# Nanobody swaps against a DUF982 domain-containing protein

Target sequence: MNIMPRFSPVRVVRSSTGEIKTVGSADDAWKTLLDDWPADEGNCFMSALLICMEVQLGERSPEEARVAFIDAAMEAGVPLLS

Starting nanobody, numbered sequentially like the target: QVQLVESGGGLVQAGGSLRLSCTASGRTENIAITAWFRQAPGKERDRVSAILTTRGITWYHDSVKGRFTISRDNAKNTVYLQMNSLKPEDTAVYYCAAVPDEPSEGLVFYEYWGQGTQVTVSS

Folding the sequences together gives this model.
């Protein structure tokens, strides 16, 4: 019953380390945004945090978290691998 | 633990302004996000604005963007919501809520809530 929401994985390159991180859930995205995100400012960044939280609560679809995370990555200049 | 107390609500005419305050006490150093919610009678509770404590980055619902401003006074452990150009549809009970930096198991992000303060905007 407590199934973690999943979406088609998105791979990001951490610019500080070059490490590739696979993000396949709202929980993965939330932790990634909070941990090592090069945000200077950002409507997309804050929206992604809040949407990922709402997806984990079951209030939004996993795809909404995926889209919001991609938008935050594009805003911050974080490379994405598909 | 953390306690949140809202204040600053009241009755105001359309076009007017109010400033809500959310004062935190207790172990406030562990708050990652503070948010304002509102709930009108017969409606679901909606998030109005939020602030990330560490970076000061803000978020606003489209319905209030440009009219409301969220801010934080670190010295007073207080988060404010400045509400300008108020409309009758802003009438609601406003709640502040906080997300700890280490959320509890069970995915309860908004762990702390105030009791609410009434905002009434007459036309």
């Amino acid at each position: 019953m407590n199934i973690m929401p999943r979406f088609s994985p998105v791979r990001v390159v951490r610019s500080s380390t070059g490490e590739i991180k696979t993000v396949g859930s709202a929980d993965d995205a939330w932790k990634t945004l909070l941990d090592d995100w090069p945000a200077d400012e950002g409507n997309c960044f804050m929206s992604a945090l809040l949407i990922c939280m709402e997806v984990q609560l079951g209030e939004r679809s996993p795809e909404e978290a995926r889209v919001a995370f991609i938008d935050a990555a594009m805003e911050a200049g974080v490379p994405l691998l598909s | 633990q953390v306690q949140l107390v809202e204040s600053g609500g009241g009755l105001v005419q359309a076009g007017g302004s109010l400033r809500l305050s959310c004062t935190a006490s207790g172990r406030t150093e562990n708050i990652a996000i503070t948010a304002w919610f509102r709930q009108a009678p017969g409606k679901e509770r909606d998030r109005v604005s939020a602030i990330l404590t560490t970076r000061g980055i803000t978020w606003y619902h489209d319905s209030v963007k440009g009219r409301f401003t969220i801010s934080r006074d670190n010295a007073k452990n207080t988060v404010y919501l400045q509400m300008n150009s108020l409309k009758p549809e802003d009438t609601a009970v406003y709640y502040c809520a906080a997300v700890p930096d280490e959320p509890s198991e069970g995915l309860v992000f908004y762990e702390y809530w105030g009791q609410g303060t009434q905002v009434t905007v007459s036309s």

Every structure and binding outcome here is a computer prediction, not a measurement.

## CDR3 and its CDR2 neighbors

Should I prioritize L to S at position 107 with F to L at position 109, both in the binder's CDR3?

Result: No, predicted binding falls. In the template (the best design so far, here the starting one), L107 rests against target Q56, and F109 covers target W30, M53, Q56 and L57. The variant has no reliable pose, so how these smaller side chains sit is unknown.

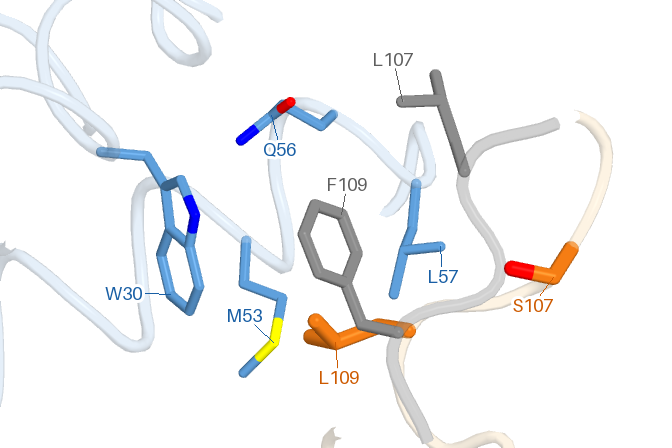
Swaps at 107 and 109 near target W30, M53, Q56 and L57, with the variant laid onto the earlier pose (old side chains gray, new orange, target residues blue). These views use one predicted model apiece and draw its polar contacts as dashes; the text goes by what most predictions agree on, which may be fewer bonds.

In the model, do I to S at position 57, G to T at position 106 and F to L at position 109 tighten or loosen the complex?

Result: They tighten it, and this variant becomes the template. In CDR2, S57 keeps isoleucine's contacts with target F45 and M46 and adds a hydrogen bond to target E41, which may suit a spot where helix meets acidic loop. L109 lies against target M53, E54 and L57, while T106 makes no lasting contact. The gain comes despite losing binder R47's salt bridge to target E54, and cannot be assigned to one swap.

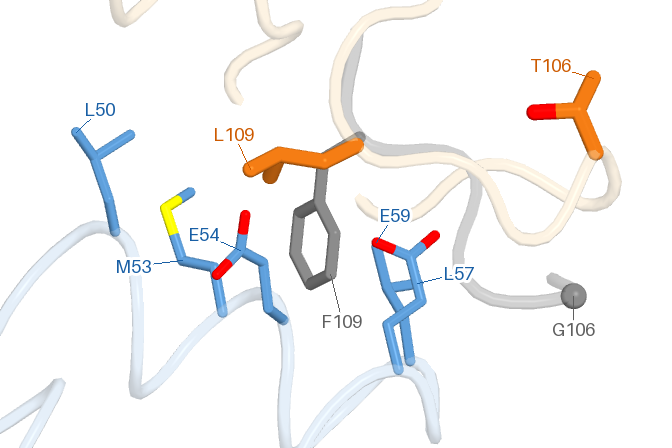
Swaps at 106 and 109 with target M53, E54 and L57, the old binder laid onto the new pose.

Is the variant with V to T at position 99, L to S at position 107 and E to R at position 111 an improvement over the template?

Result: No, it is a predicted step backward. T99 meets target M53 as valine did, but brings a hydroxyl to a greasy partner, a possible cost. Binder residue 107 loses its faint contacts, and 111 engages nothing before or after. New polar bonds from binder R55 and S57 to target D40 do not rescue the variant.

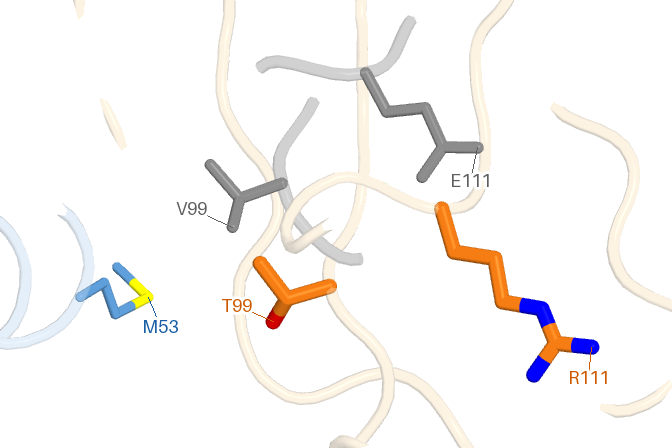
Swaps at 99 and 111 beside target M53.

Should I prioritize V to T at position 99 with E to L at position 102?

Result: No, predicted binding drops. L102 reaches target W30 and M53, where glutamate had no stable contact, and T99 still touches M53. Added contact is evidently not enough. Both variants with T99 fare worse, which suggests a preference for valine, although neither isolates that swap.

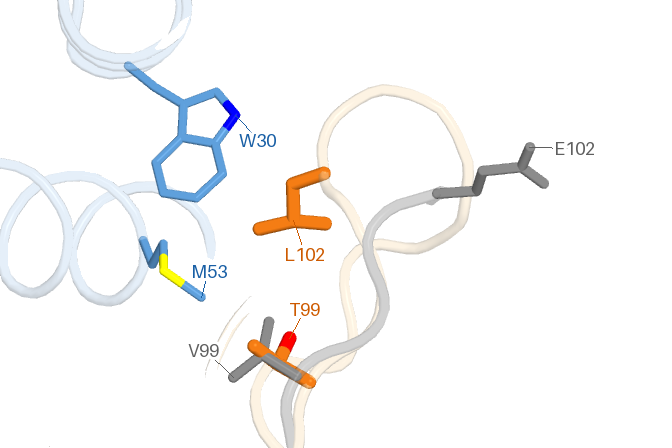
Swaps at 99 and 102 by target W30 and M53, the old binder laid onto the new pose.

Do S to T at position 57, L to W at position 107 and L to Q at position 109 tighten or loosen the modelled complex?

Result: They loosen it. T57 stays against target F45 and M46, but its hydrogen bond moves from target E41 to the D40 backbone. W107 gains contact with target N2 and Q56. Q109 keeps target L57 while giving up M53 and E54, so a polar amide may be a poor match for this largely hydrophobic patch.

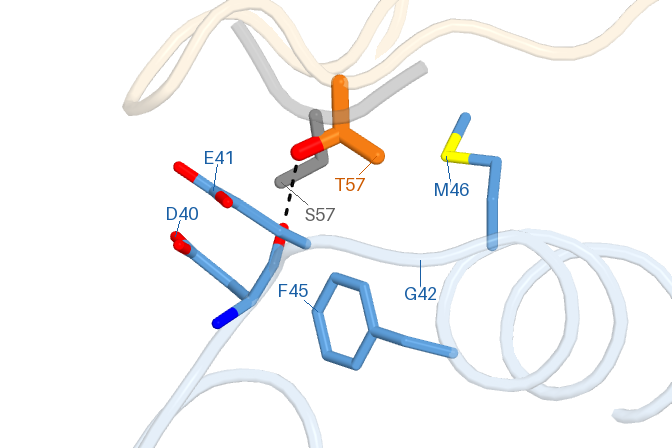
S to T at position 57 among target D40, E41, F45 and M46.

## The loops around the target's M46–L57 helix

Does the variant with I to L at position 33 and L to Y at position 107 improve on the template?

Result: No, it is a large step backward in predicted binding. I33, in CDR1, sits against target M46 and L50, which leucine only grazes. Binder L52 also loses target F45 and L49, while Y107 merely brushes target L57. Isoleucine and leucine are the same size, so the position of the branch may matter here.

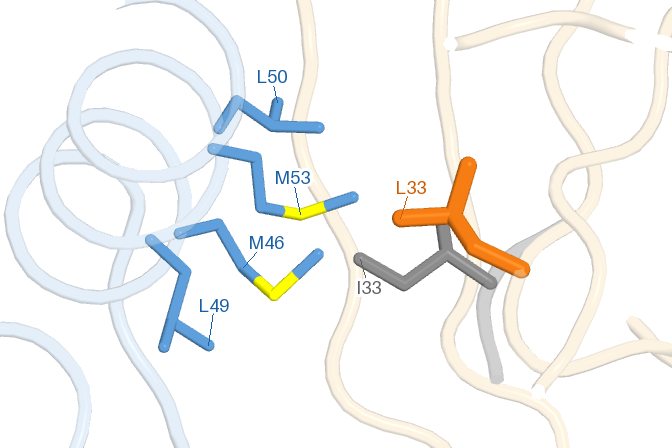
I to L at position 33 facing target M46, L49, L50 and M53.

Should I prioritize Y to R at position 110 with E to R at position 111?

Result: Yes, predicted binding rises, and both swaps join the template. Where E111 had no steady partner, R111 lies along target L57 and forms a salt bridge with target E59. R110, like the tyrosine, hardly meets the target. The pose shifts, bringing binder A32 and I33 onto target W30 and restoring binder R47's salt bridge to target E54. Added positive charge plausibly suits this acidic end of the helix, but R111 made no such contacts in its earlier variant, so context matters.

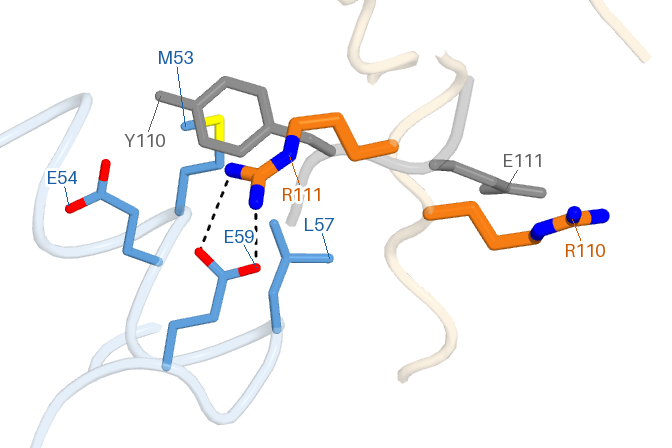
Swaps at 110 and 111 near target E54, L57 and E59, the old binder laid onto the new pose.

In the model, do L to N at position 52 and L to S at position 107 tighten or loosen the complex?

Result: They loosen it. L52, in CDR2, spans target F45, M46 and L49, whereas N52 retains only M46. S107 gives up leucine's contact with target M4. The binder shifts, and its I33 leaves target W30 and L50. Asparagine probably cannot cover this oily surface as leucine does.

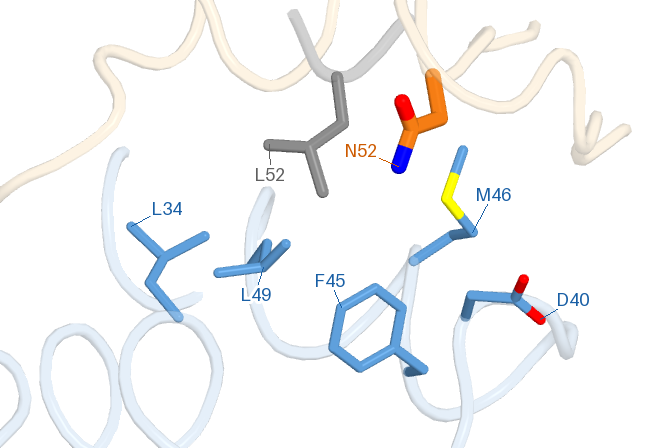
L to N at position 52 beside target F45, M46 and L49.

Is the variant with I to V at position 33, T to L at position 106 and R to Y at position 111 an improvement?

Result: No, predicted binding is far worse. I33 reaches target W30, L49 and L50, but the shorter valine reaches only W30. Y111 keeps target L57 and loses the salt bridge to E59, while binder residue 106 stays uninvolved. Lost hydrophobic packing at 33 is a plausible cause, though it is not tested alone.

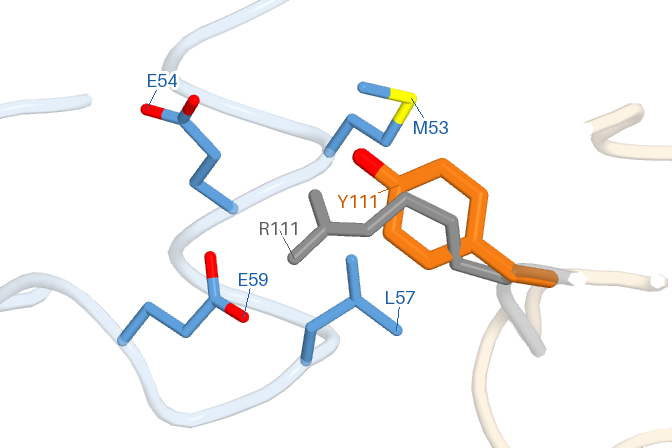
R to Y at position 111 near target L57 and E59.

## The rim and the hydrophobic center

Should I prioritize T to V at position 58, S to T at position 104 and V to I at position 108?

Result: There is no particular reason to, as predicted binding is about the same, and the template stays. Binder residue 58 skims target M46 either way, 104 loses its light touch on target D27 and K31, and 108 trades a glancing contact with target N2 for one with Q56. These are conservative swaps at the rim, where little seems at stake.

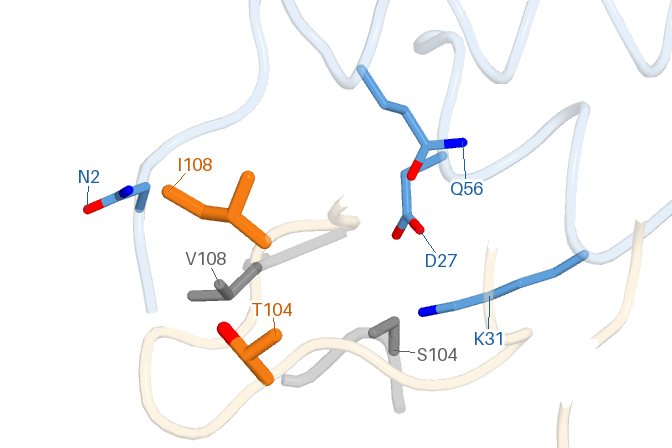
Swaps at 104 and 108 near target N2, D27, K31 and Q56.

Do A to K at position 32, A to T at position 50 and S to G at position 57 tighten or loosen the modelled complex?

Result: They loosen it greatly. In the template, A32 touches target W30, A50 touches target L50, and S57 touches target M46. Larger, more polar replacements could crowd the alanine sites, and glycine removes a side chain altogether. With no trustworthy pose for the variant, these remain guesses.

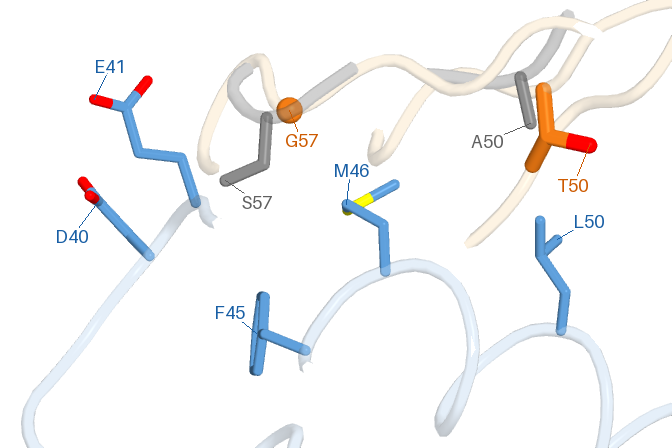
Swaps at 50 and 57 with target F45, M46 and L50.

Does the variant with A to D at position 32, L to I at position 52 and L to M at position 109 improve on the template?

Result: No, it is a major predicted setback. D32 moves from target W30 to L34, placing a charge against a hydrophobic side chain. I52 holds target F45 and M46 but misses L49. M109 only grazes target Q56, where leucine engaged both M53 and Q56. The pose shifts and binder D101 loses its hydrogen bond to target W30, so the damage appears widespread.

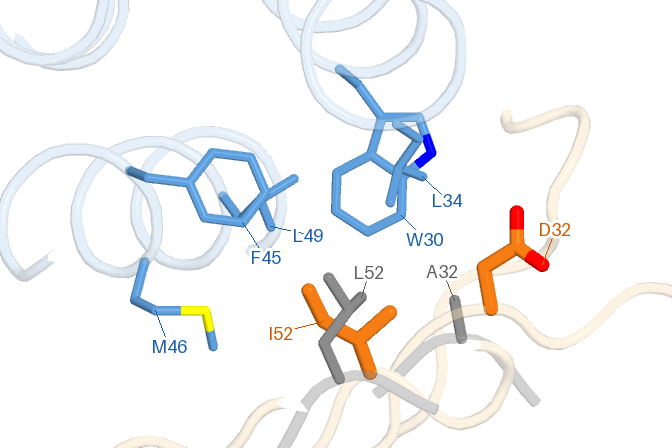
Swaps at 32 and 52 among target W30, L34, F45, M46 and L49.

Should I prioritize P to G at position 103, S to K at position 104 and L to S at position 107?

Result: Not particularly, since predicted binding is essentially unchanged, and the template is kept. Binder residue 103 has no steady partner either way, K104 just brushes target K31, and S107 trades firm contact with target M4 for faint ones. Binder D101 loses its hydrogen bond to target W30 but also escapes the like charge of target D35, effects that may offset each other.

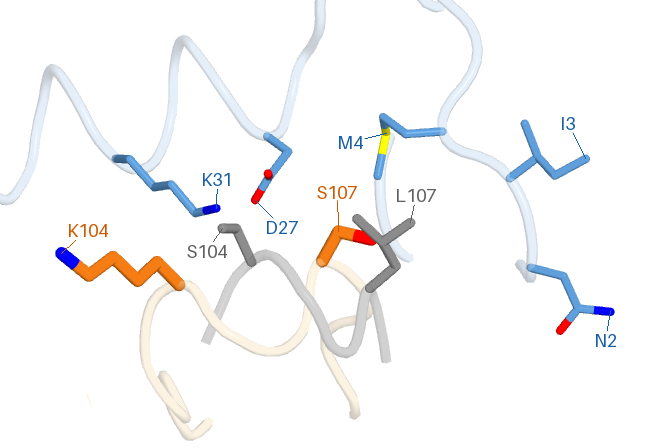
Swaps at 104 and 107 near target M4, D27 and K31.

In the model, do L to G at position 107 and R to L at position 111 tighten or loosen the complex?

Result: Neither; it holds about as well, and the template stands. G107 lets go of target M4. L111 cannot form the salt bridge to target E59, but it touches target M53 as well as L57, so hydrophobic contact may substitute for the charge pair. Binder L52 also loses target L49, so that contact seems dispensable here.

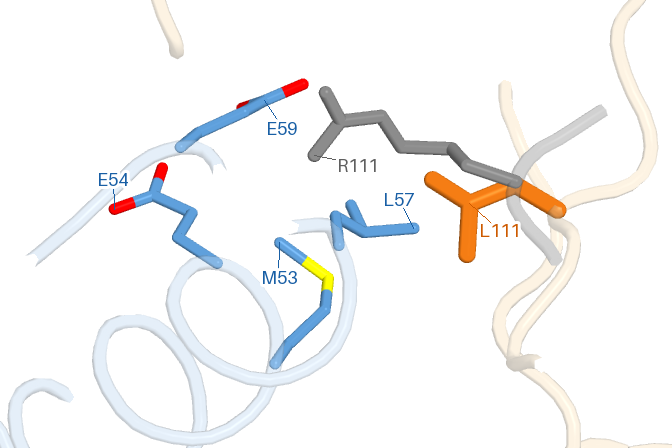
R to L at position 111 by target M53, L57 and E59.

## CDR1 with CDR2 and CDR3

Is the variant with I to L at position 33, R to F at position 55 and W to L at position 59 an improvement?

Result: No, predicted binding is much worse, and no dependable pose emerges. In the template, I33 contacts target W30, L49 and L50, and R55 hydrogen bonds to the target's W37 backbone. W59 covers target M46 and L50 and hydrogen bonds to S47. Neither F55 nor L59 has a side chain able to make those bonds, and leucine at 33 again accompanies a large loss, but the effects cannot be separated.

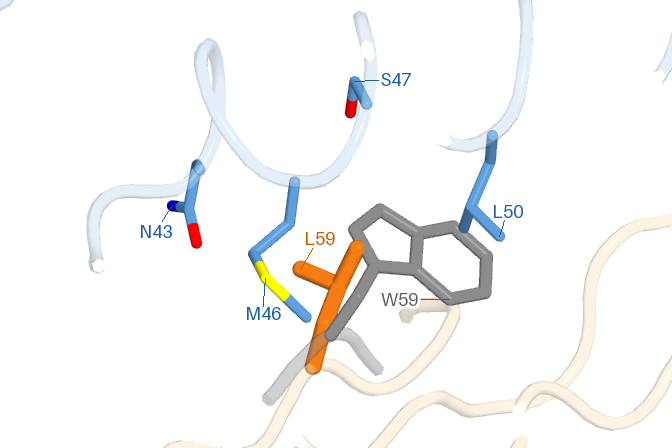
W to L at position 59 near target M46, S47 and L50.

Should I prioritize T to M at position 34 with L to S at position 107?

Result: Yes, predicted binding rises, and this variant becomes the template. Binder residue 34, in CDR1, has no steady target contact before or after. S107 gives up target M4, and binder A32 leaves target W30. The contacts do not explain the gain. S107 also appears in worse and unchanged variants, so it cannot simply take the credit.

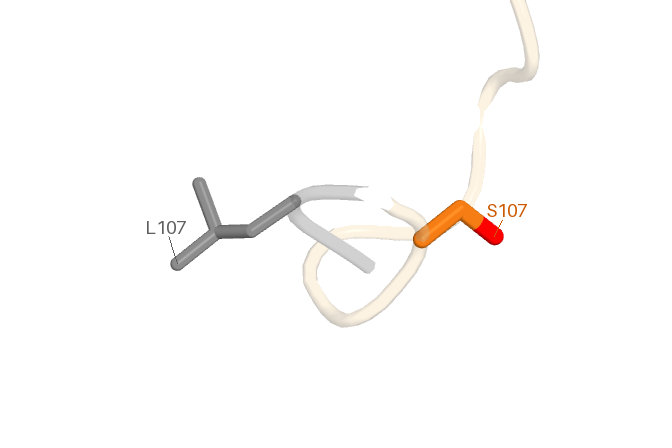
L to S at position 107, the old binder laid onto the new pose, with no target residue close enough to draw.

## What this target wants from a binder

The best design carries M34, S57, T106, S107, L109, R110 and R111, has a confidently modelled interface, and is predicted to bind far better than the start.

Its sequence: QVQLVESGGGLVQAGGSLRLSCTASGRTENIAIMAWFRQAPGKERDRVSAILTTRGSTWYHDSVKGRFTISRDNAKNTVYLQMNSLKPEDTAVYYCAAVPDEPSETSVLRRYWGQGTQVTVSS

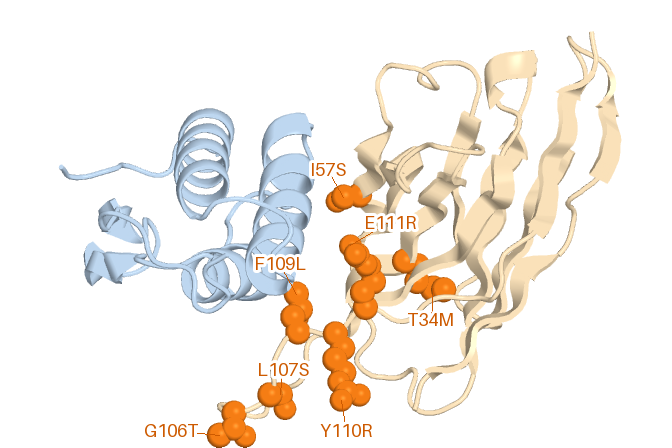
The final complex, with the target pale blue, the binder pale orange and side chains that differ from the start as orange spheres.

The predictions favor well-fitted hydrophobic side chains over target W30 and the helix from F45 to L57. Binder I33 meets target W30 and L50, and binder A50 meets L50. Binder L52 and W59 share target M46, while V99 and L109 cover target W30 and M53.

Around that center, they favor polar partners for the target's acidic residues. Binder R47 pairs with target E54, R55 with D40, and R111 with E59, although leucine at 111 appears tolerable. Binder S57 hydrogen bonds to the target's D40 backbone, and D101 to target W30. Binder positions 103, 104, 107 and 108 seem more forgiving.

The predictions argue against reshaping binder I33 or L52, placing polar side chains at 52, 99 or 109, putting a charge at 32, or replacing A50, R55 or W59. Since every swap came with others, these are patterns across variants rather than isolated effects.